Changing a helical minibinder against a RiboL-PSP-HEPN domain protein

The starting design is an 85-residue, three-helix minibinder, and its target is a RiboL-PSP-HEPN domain-containing protein from Microbacteriaceae. All structures and binding outcomes here are computed, not measured.

Target sequence: MDSDTSPETDQAMARFLVLRACGHVEFTFDESFCAFAESKSSPSVASYVRTQFFRGANPSAARIGETLRKLDPSRADKFEDFINEDDQRLKRELDFMVNRRNKIAHGQSETVRRRKALDLADVSAEIADWVVTSLDPRT

Starting binder: KDKDKDDADERFDRIIEAREHQIEILKILKKILELLKKGNKEELIKLFFELKKAFALLLRIYPDEKEIKETKEFFKVFDKYLKKN

Computed backbone of the complex, before any changes:
Amino acid sequence: MDSDTSPETDQAMARFLVLRACGHVEFTFDESFCAFAESKSSPSVASYVRTQFFRGANPSAARIGETLRKLDPSRADKFEDFINEDDQRLKRELDFMVNRRNKIAHGQSETVRRRKALDLADVSAEIADWVVTSLDPRT
Amino acid sequence: KDKDKDDADERFDRIIEAREHQIEILKILKKILELLKKGNKEELIKLFFELKKAFALLLRIYPDEKEIKETKEFFKVFDKYLKKN
């Protein structure tokens, strides 16, 4: 049975879900990285590390990997293993949500399929779980 | 030494709490998107209020002007949909 929901509303909601999925990865990585640095270094060094992050920076697989390598090559290697498993499924999905967020932010009318938006939300949670586990200084 | 460890633990506890709210927001948005296909307005209204609540909890822990603006713009779209339908 057809919904009485307009296609415009479906797309607005799907786009917002992609924005939140991408933002979830961004928040989790940026904040966990800064908190890890704060745990392992002086306040002055931690403050400097914080200046390397800004709201809206892309949490692409490449950026996360490069940022982790500056901290610890071993963690970067483990991230590469994680993000490339299953024939690079997570890497493709992460880079897709980053690309879509950028297009949405620039007002481009890109269609996001309902199923894809739902899948990206799940991918974002999976990647964020790995990140917080990798960077939690207590575990 | 112990003060520095306590500060880092407190910060990480806030990150975990904020992350839990972000996960709840994602879950609610998924439910909304699925229900838009079915057209259940009464349930959508309930989810709308749950979504506002989740964002309020998140922003209390991690206030962020850019996120507040984006959230307000999104709710304008959803409010228009609910008033039309």

The binder lays its first helix along a mostly helical face of the target. Near one end, binder F12 sits among target A35, V132, L135 and P137. Midway, binder Q22 and L26 meet target H24, and farther along, binder L29 and L33 cover nonpolar patches around target L17 and L118. Binder R11, R19 and K30 form salt bridges with target E38, D129 and D122, respectively. The second and third helices add support around target F16 and R20.

Each trial makes changes to the binder and is compared with the running best, initially the starting design.

1. The A18Y+I25D pair is predicted to compromise affinity for the target. In the first helix, binder A18 already touches target F27, and the much larger tyrosine finds no additional partner. Binder I25 has no lasting contact, whereas D25 forms a salt bridge with target R20. Crowding by the ring or aspartate's poor fit to a helix may outweigh that bridge. Neither change is kept.

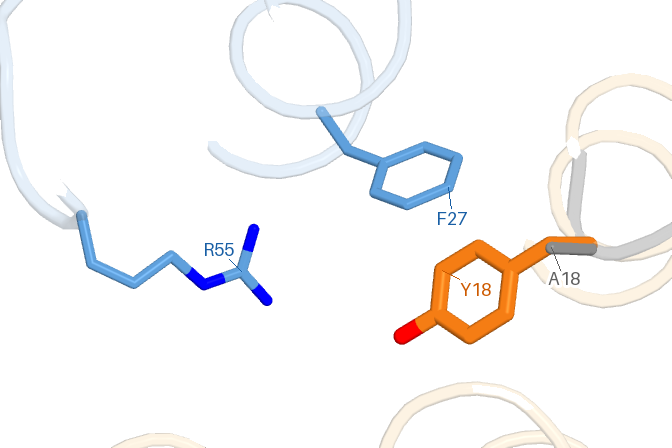
A18Y near target F27 and R55, with the old side chain in gray, the new one in orange and target residues in blue. The close-ups each come from a single predicted structure, whose polar contacts are dashed; the description keeps to bonds found in a majority of the models.

2. For D9G+L26T, the predicted binding verdict is unfavorable. Binder L26 rests against target R20, A21 and H24, while the shorter threonine only grazes target L17 and A121. Binder G9 gives up most of the contact with target R138, and binder Q22 loses its hydrogen bond to target H24. Glycine may also loosen the helix, but the two changes cannot be judged separately. The starting design stays.

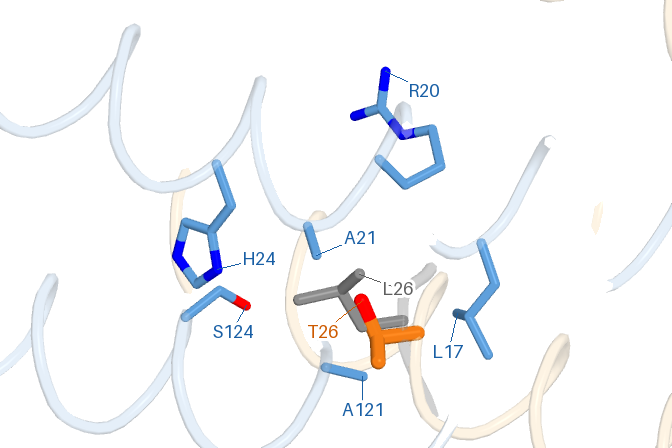
L26T with target L17, R20, A21, H24, A121 and S124.

3. Following F12H+R19I, predicted affinity is maintained relative to the running best. The smaller, more polar binder H12 retains only target D136 and P137 from the phenylalanine's broad patch. Binder I19 forfeits the salt bridge to target D129 but adds contact with target F27 and T28, which may compensate. The pair is set aside.

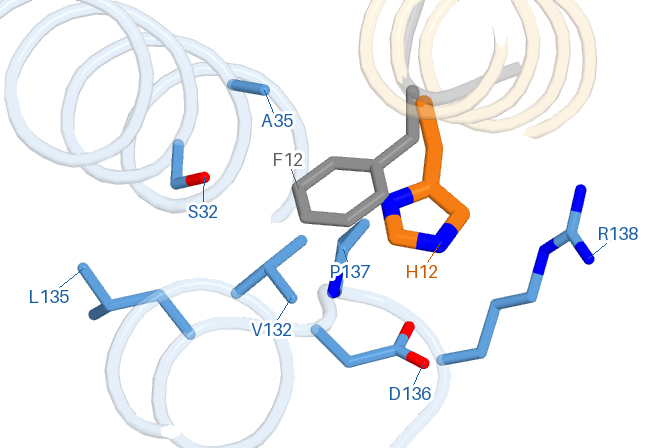
F12H with target S32, A35, V132 and L135 through R138.

4. Predicted affinity after R14W+Q22F is improved. Binder R14 has no regular partner, but tryptophan reaches target F27 and E31. Binder F22 gives up glutamine's hydrogen bond to target H24, yet still lies against that residue and target F27 and adds target G23. Binder R19 now hydrogen-bonds to target H24 instead. Covering the target's F27 region with aromatic rings plausibly explains the gain, though neither change can claim it alone. Both enter the running best.

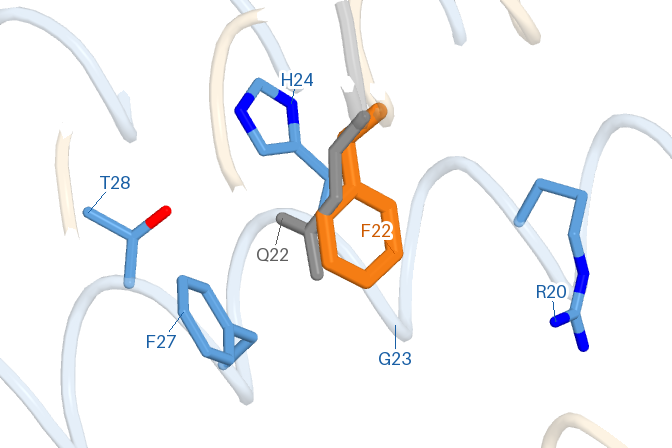
Q22F with target R20, G23, H24, F27 and T28.

5. When D13E+K84I is applied, binding should persist unchanged. In this pose, neither aspartate nor glutamate at binder position 13 holds on to the target. At the end of the third helix, binder K84 only brushes target D4, and isoleucine loses even that. Both sites seem peripheral, and the changes are dropped.

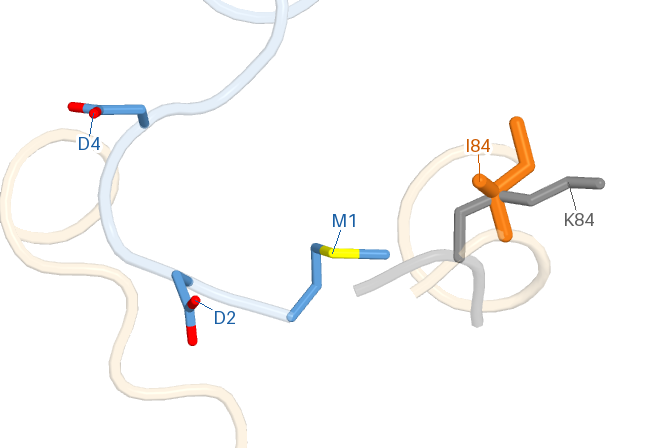
K84I near target M1, D2 and D4.

6. The A8P+K84Y pair is expected to spare affinity. Binder A8 skims target S39 and P137, and proline settles more firmly against that serine. Proline usually disrupts helices, but may be tolerated this close to the start of one. Binder Y84 finds no partner, and the running best stands.

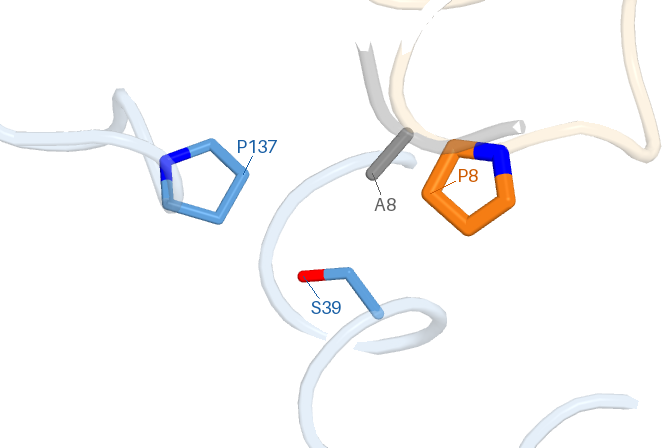
A8P beside target S39 and P137.

7. With A18F+L36I, the computed verdict is strongly unfavorable. Like tyrosine earlier, binder F18 touches only target F27, which alanine already reaches. Binder I36 leaves leucine's partners, target T9 and M13, for target T5, and binder R11 loses a salt bridge to target E31. Both trials with a ring at position 18 fare worse, suggesting a poor fit, although each includes a second change. The pair is rejected.

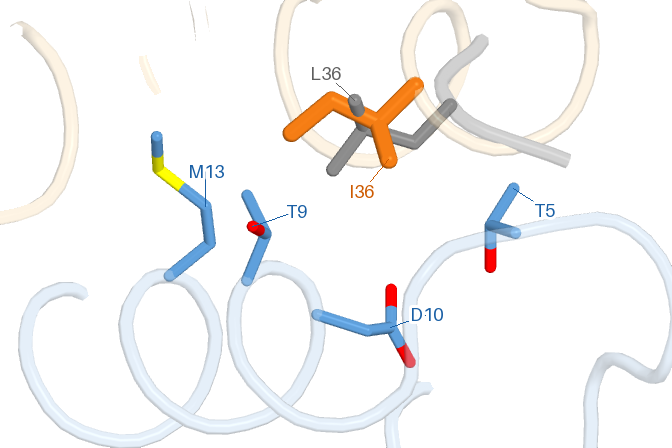
L36I with target T5, T9, D10 and M13.

8. Against the running best, modelled affinity holds level after A18E+F74Y. Binder E18 keeps the contact with target F27, so this position can accept something larger than alanine, at least when it is flexible. In the third helix, binder Y74 retains target M13 and F16 and extends to target A12, R15 and L19. The wider footprint brings no net gain, and neither change is kept.

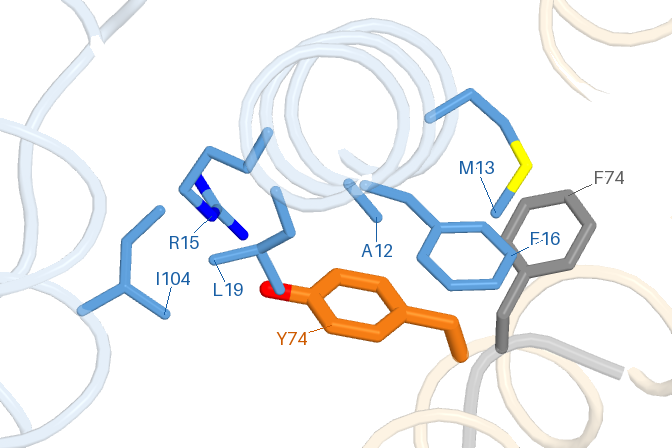
F74Y with target A12, M13, R15, F16, L19 and I104.

9. Expected affinity after I23F+L26M is unchanged. Binder F23 stays against target H24 and adds target A125. Binder M26, long and flexible, keeps leucine's partners and also reaches target L17 and A121. Meanwhile binder L29 slips off target R20, so the surface may be redistributed more than improved. The running best remains.

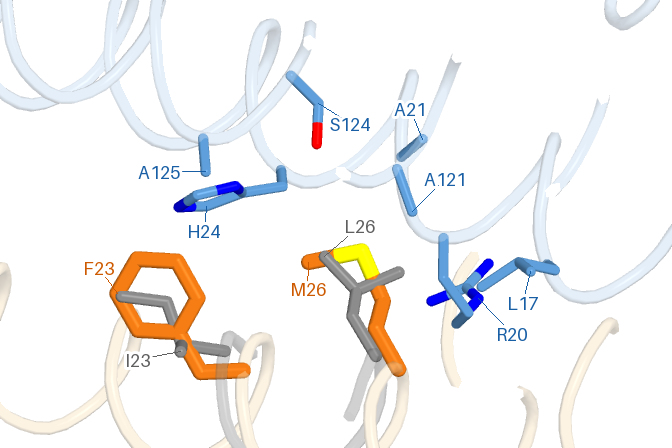
L26M and I23F with target L17, R20, A21, H24, A121, S124 and A125.

10. With K37E+F74M in place, binding should stay as it is. Binder E37 turns a like-charge encounter with target R114 into a salt bridge. Binder M74 still touches target M13 and F16, but binder L29 and F55 lose contact with the latter. These effects may cancel, or the bridge may add little because water competes for charged groups. Neither change is adopted.

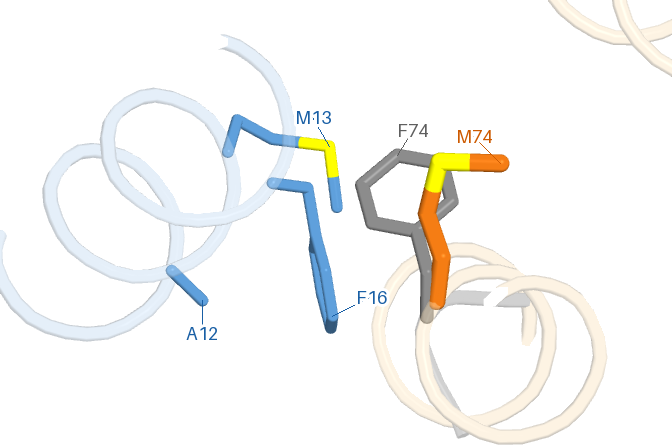
F74M against target A12, M13 and F16.

11. The D13M+K80Y pair spares affinity in the prediction. Binder M13 makes only glancing contact with target R138, where the aspartate has no firm hold in this pose. In the third helix, binder position 80 stays clear of the target as either lysine or tyrosine. Added nonpolar surface seems to do little without something to cover, and both changes are discarded.

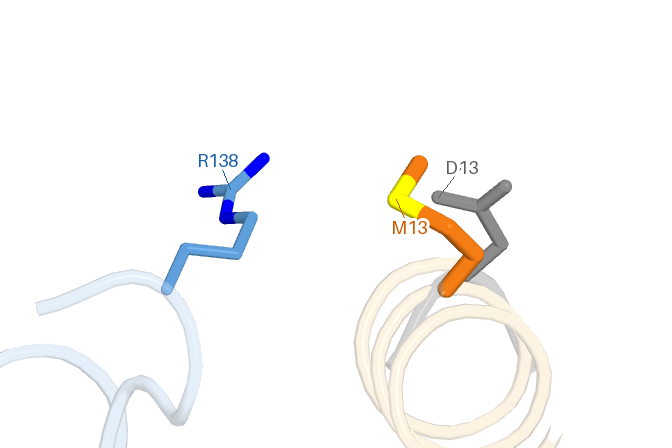
D13M near target R138.

12. Looking at F12I+Y81W, the predicted verdict is neutral. Binder I12 keeps target P137 and R138 but lets go of target V132 and D136, while binder W81 meets target T9 just as tyrosine does. As with histidine, shrinking position 12 narrows its footprint without an evident penalty. The running best is retained.

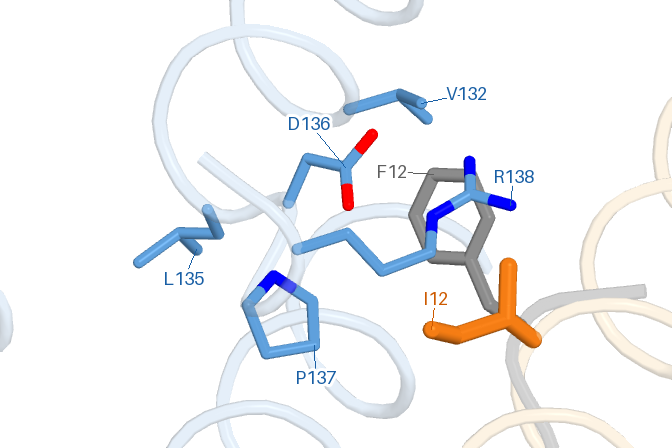
F12I with target V132 and L135 through R138.

13. Computed affinity following K80R+K84P matches that of the running best. Binder R80 remains out of contact, and binder P84 loses lysine's faint touch on target D4. A proline so near the chain's end probably has little helix left to disturb. Neither change carries forward.

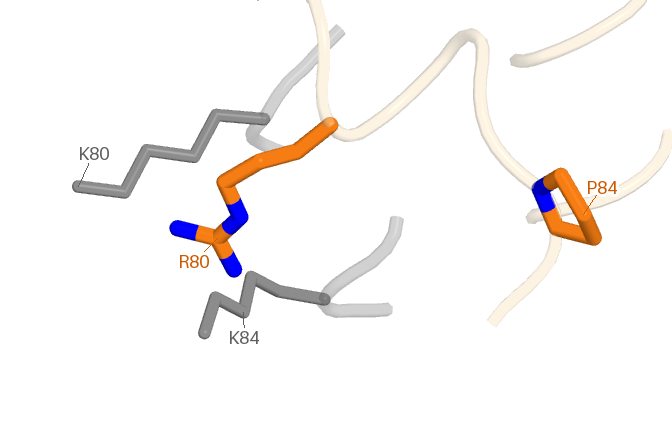
K84P and K80R, with the old binder laid onto the new pose and no target residue close enough to draw.

14. Affinity after D9N+Y81I is predicted to be unchanged. Binder N9 brushes target R138 as lightly as aspartate does, so the charge appears dispensable. Binder I81 keeps target T9 and adds target M13, suggesting that this spot needs no aromatic ring. The pair is left behind.

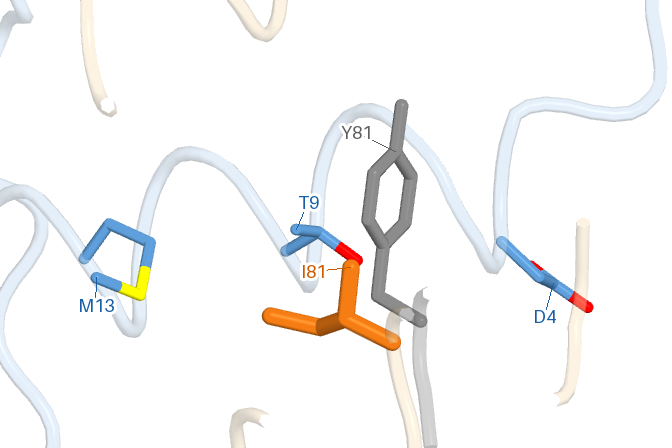
Y81I with target D4, T9 and M13.

15. When E34P+K80R is applied, binding should hold steady. Binder E34 leans on target L118, whereas proline merely grazes target R114, and binder R80 again has no partner. Proline within the first helix would normally be a concern, and the contacts do not explain why it is tolerated. The running best stays.

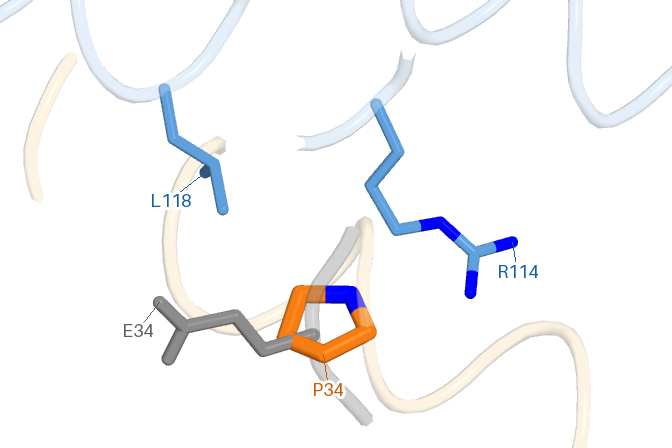
E34P near target R114 and L118.

16. The L26Q+L36R pair is modelled as sparing affinity. Binder Q26 exchanges leucine's nonpolar contacts for hydrogen bonds to target H24 and S124, while touching target L17 and A121. Binder R36 leaves target T9 and M13 for a salt bridge with target D10. Polar partners are available at both sites, which may make these even trades. Neither is kept.

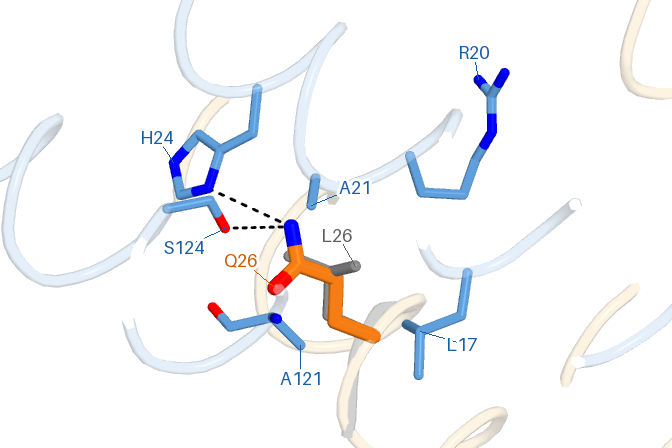
L26Q with target L17, R20, A21, H24, A121 and S124.

17. For D9E+L26S, the expected verdict is neutral. Binder E9 remains at the fringe of target R138, and binder S26 gives up leucine's contacts to skim target L17 and A121. Elsewhere, binder E67 and E70 gain salt bridges to target R101, which may compensate. Since serine is tolerated here, small size at position 26 is not a sufficient explanation for trial 2. The changes are not retained.

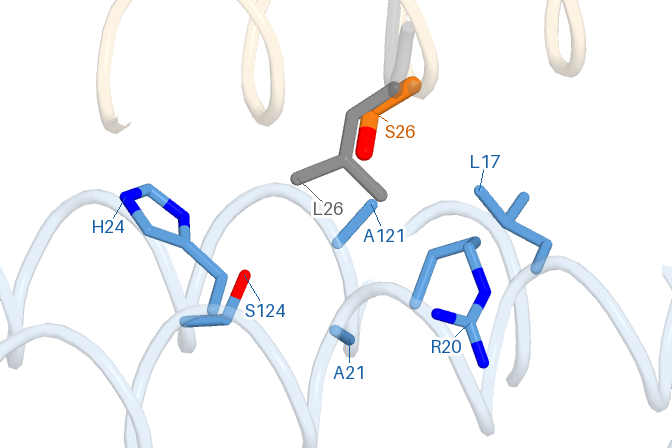
L26S with target L17, R20, A21, H24, A121 and S124.

18. Following L33Y+E67Q, predicted affinity increases over the running best. Binder Y33 keeps leucine's contacts with target M13, R114 and L118, including the backbone hydrogen bond to the arginine. It also reaches target A14 and L17 and hydrogen-bonds to both the side chain and backbone of target D10. In the third helix, binder Q67 replaces a salt bridge to target R20 with a hydrogen bond and close contact. The ring's fuller fit is a plausible cause, but the changes are not tested apart. Both join the running best.

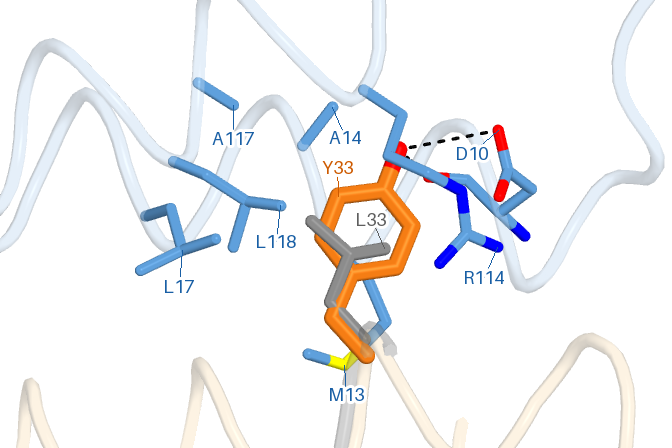
L33Y with target D10, M13, A14, L17, R114, A117 and L118.

19. Predicted affinity after F22L+Y33F is unchanged. Binder L22 loses target G23 but still covers target H24 and F27. Binder F33 loses the hydrogen bonds to target D10 while keeping the ring's other contacts. This suggests that neither the hydroxyl at 33 nor an aromatic ring at 22 is essential. The running best stands.

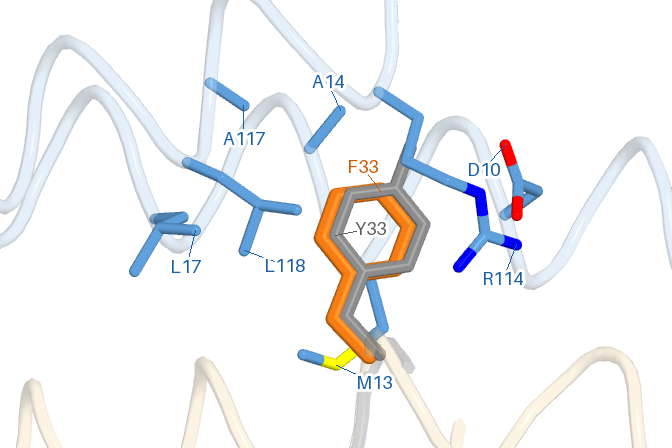
Y33F with target D10, M13, A14, L17, R114, A117 and L118.

The best design overall comes from trial 18 and carries R14W+Q22F+L33Y+E67Q. It is predicted to bind better than the starting design, and its interface is modelled with confidence.

Final binder: KDKDKDDADERFDWIIEAREHFIEILKILKKIYELLKKGNKEELIKLFFELKKAFALLLRIYPDEKQIKETKEFFKVFDKYLKKN

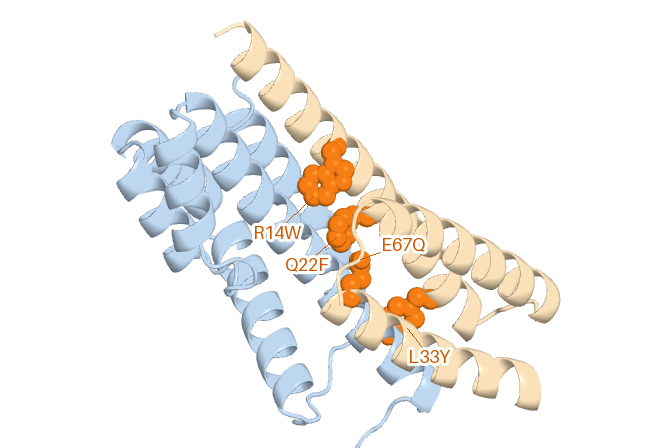
The final complex, with the target in pale blue, the binder in pale orange and side chains that differ from the start as orange spheres.

The predictions favor a binder whose first helix covers two target patches with large side chains. Around target F27 and H24, they favor tryptophan at binder position 14 together with phenylalanine or leucine at 22. Between target M13, L17 and L118, they favor tyrosine or phenylalanine at binder position 33, in designs with glutamine at 67 facing target R20. Each gain comes from a pair of changes, so individual credit remains uncertain.

Supporting these patches, binder L29 and F74 cover target F16, and binder R11, R19 and K30 meet the target's acidic residues. Binder positions 12 and 26 make broad contacts yet accept several kinds of side chain, while changes at 13, 80 and 84 appear to matter little.

The predictions argue against an aromatic ring at binder position 18 and, more tentatively, against G9, D25, T26 and I36, each seen only within a losing pair. Extra contacts or a new salt bridge do not reliably improve predicted binding to this target.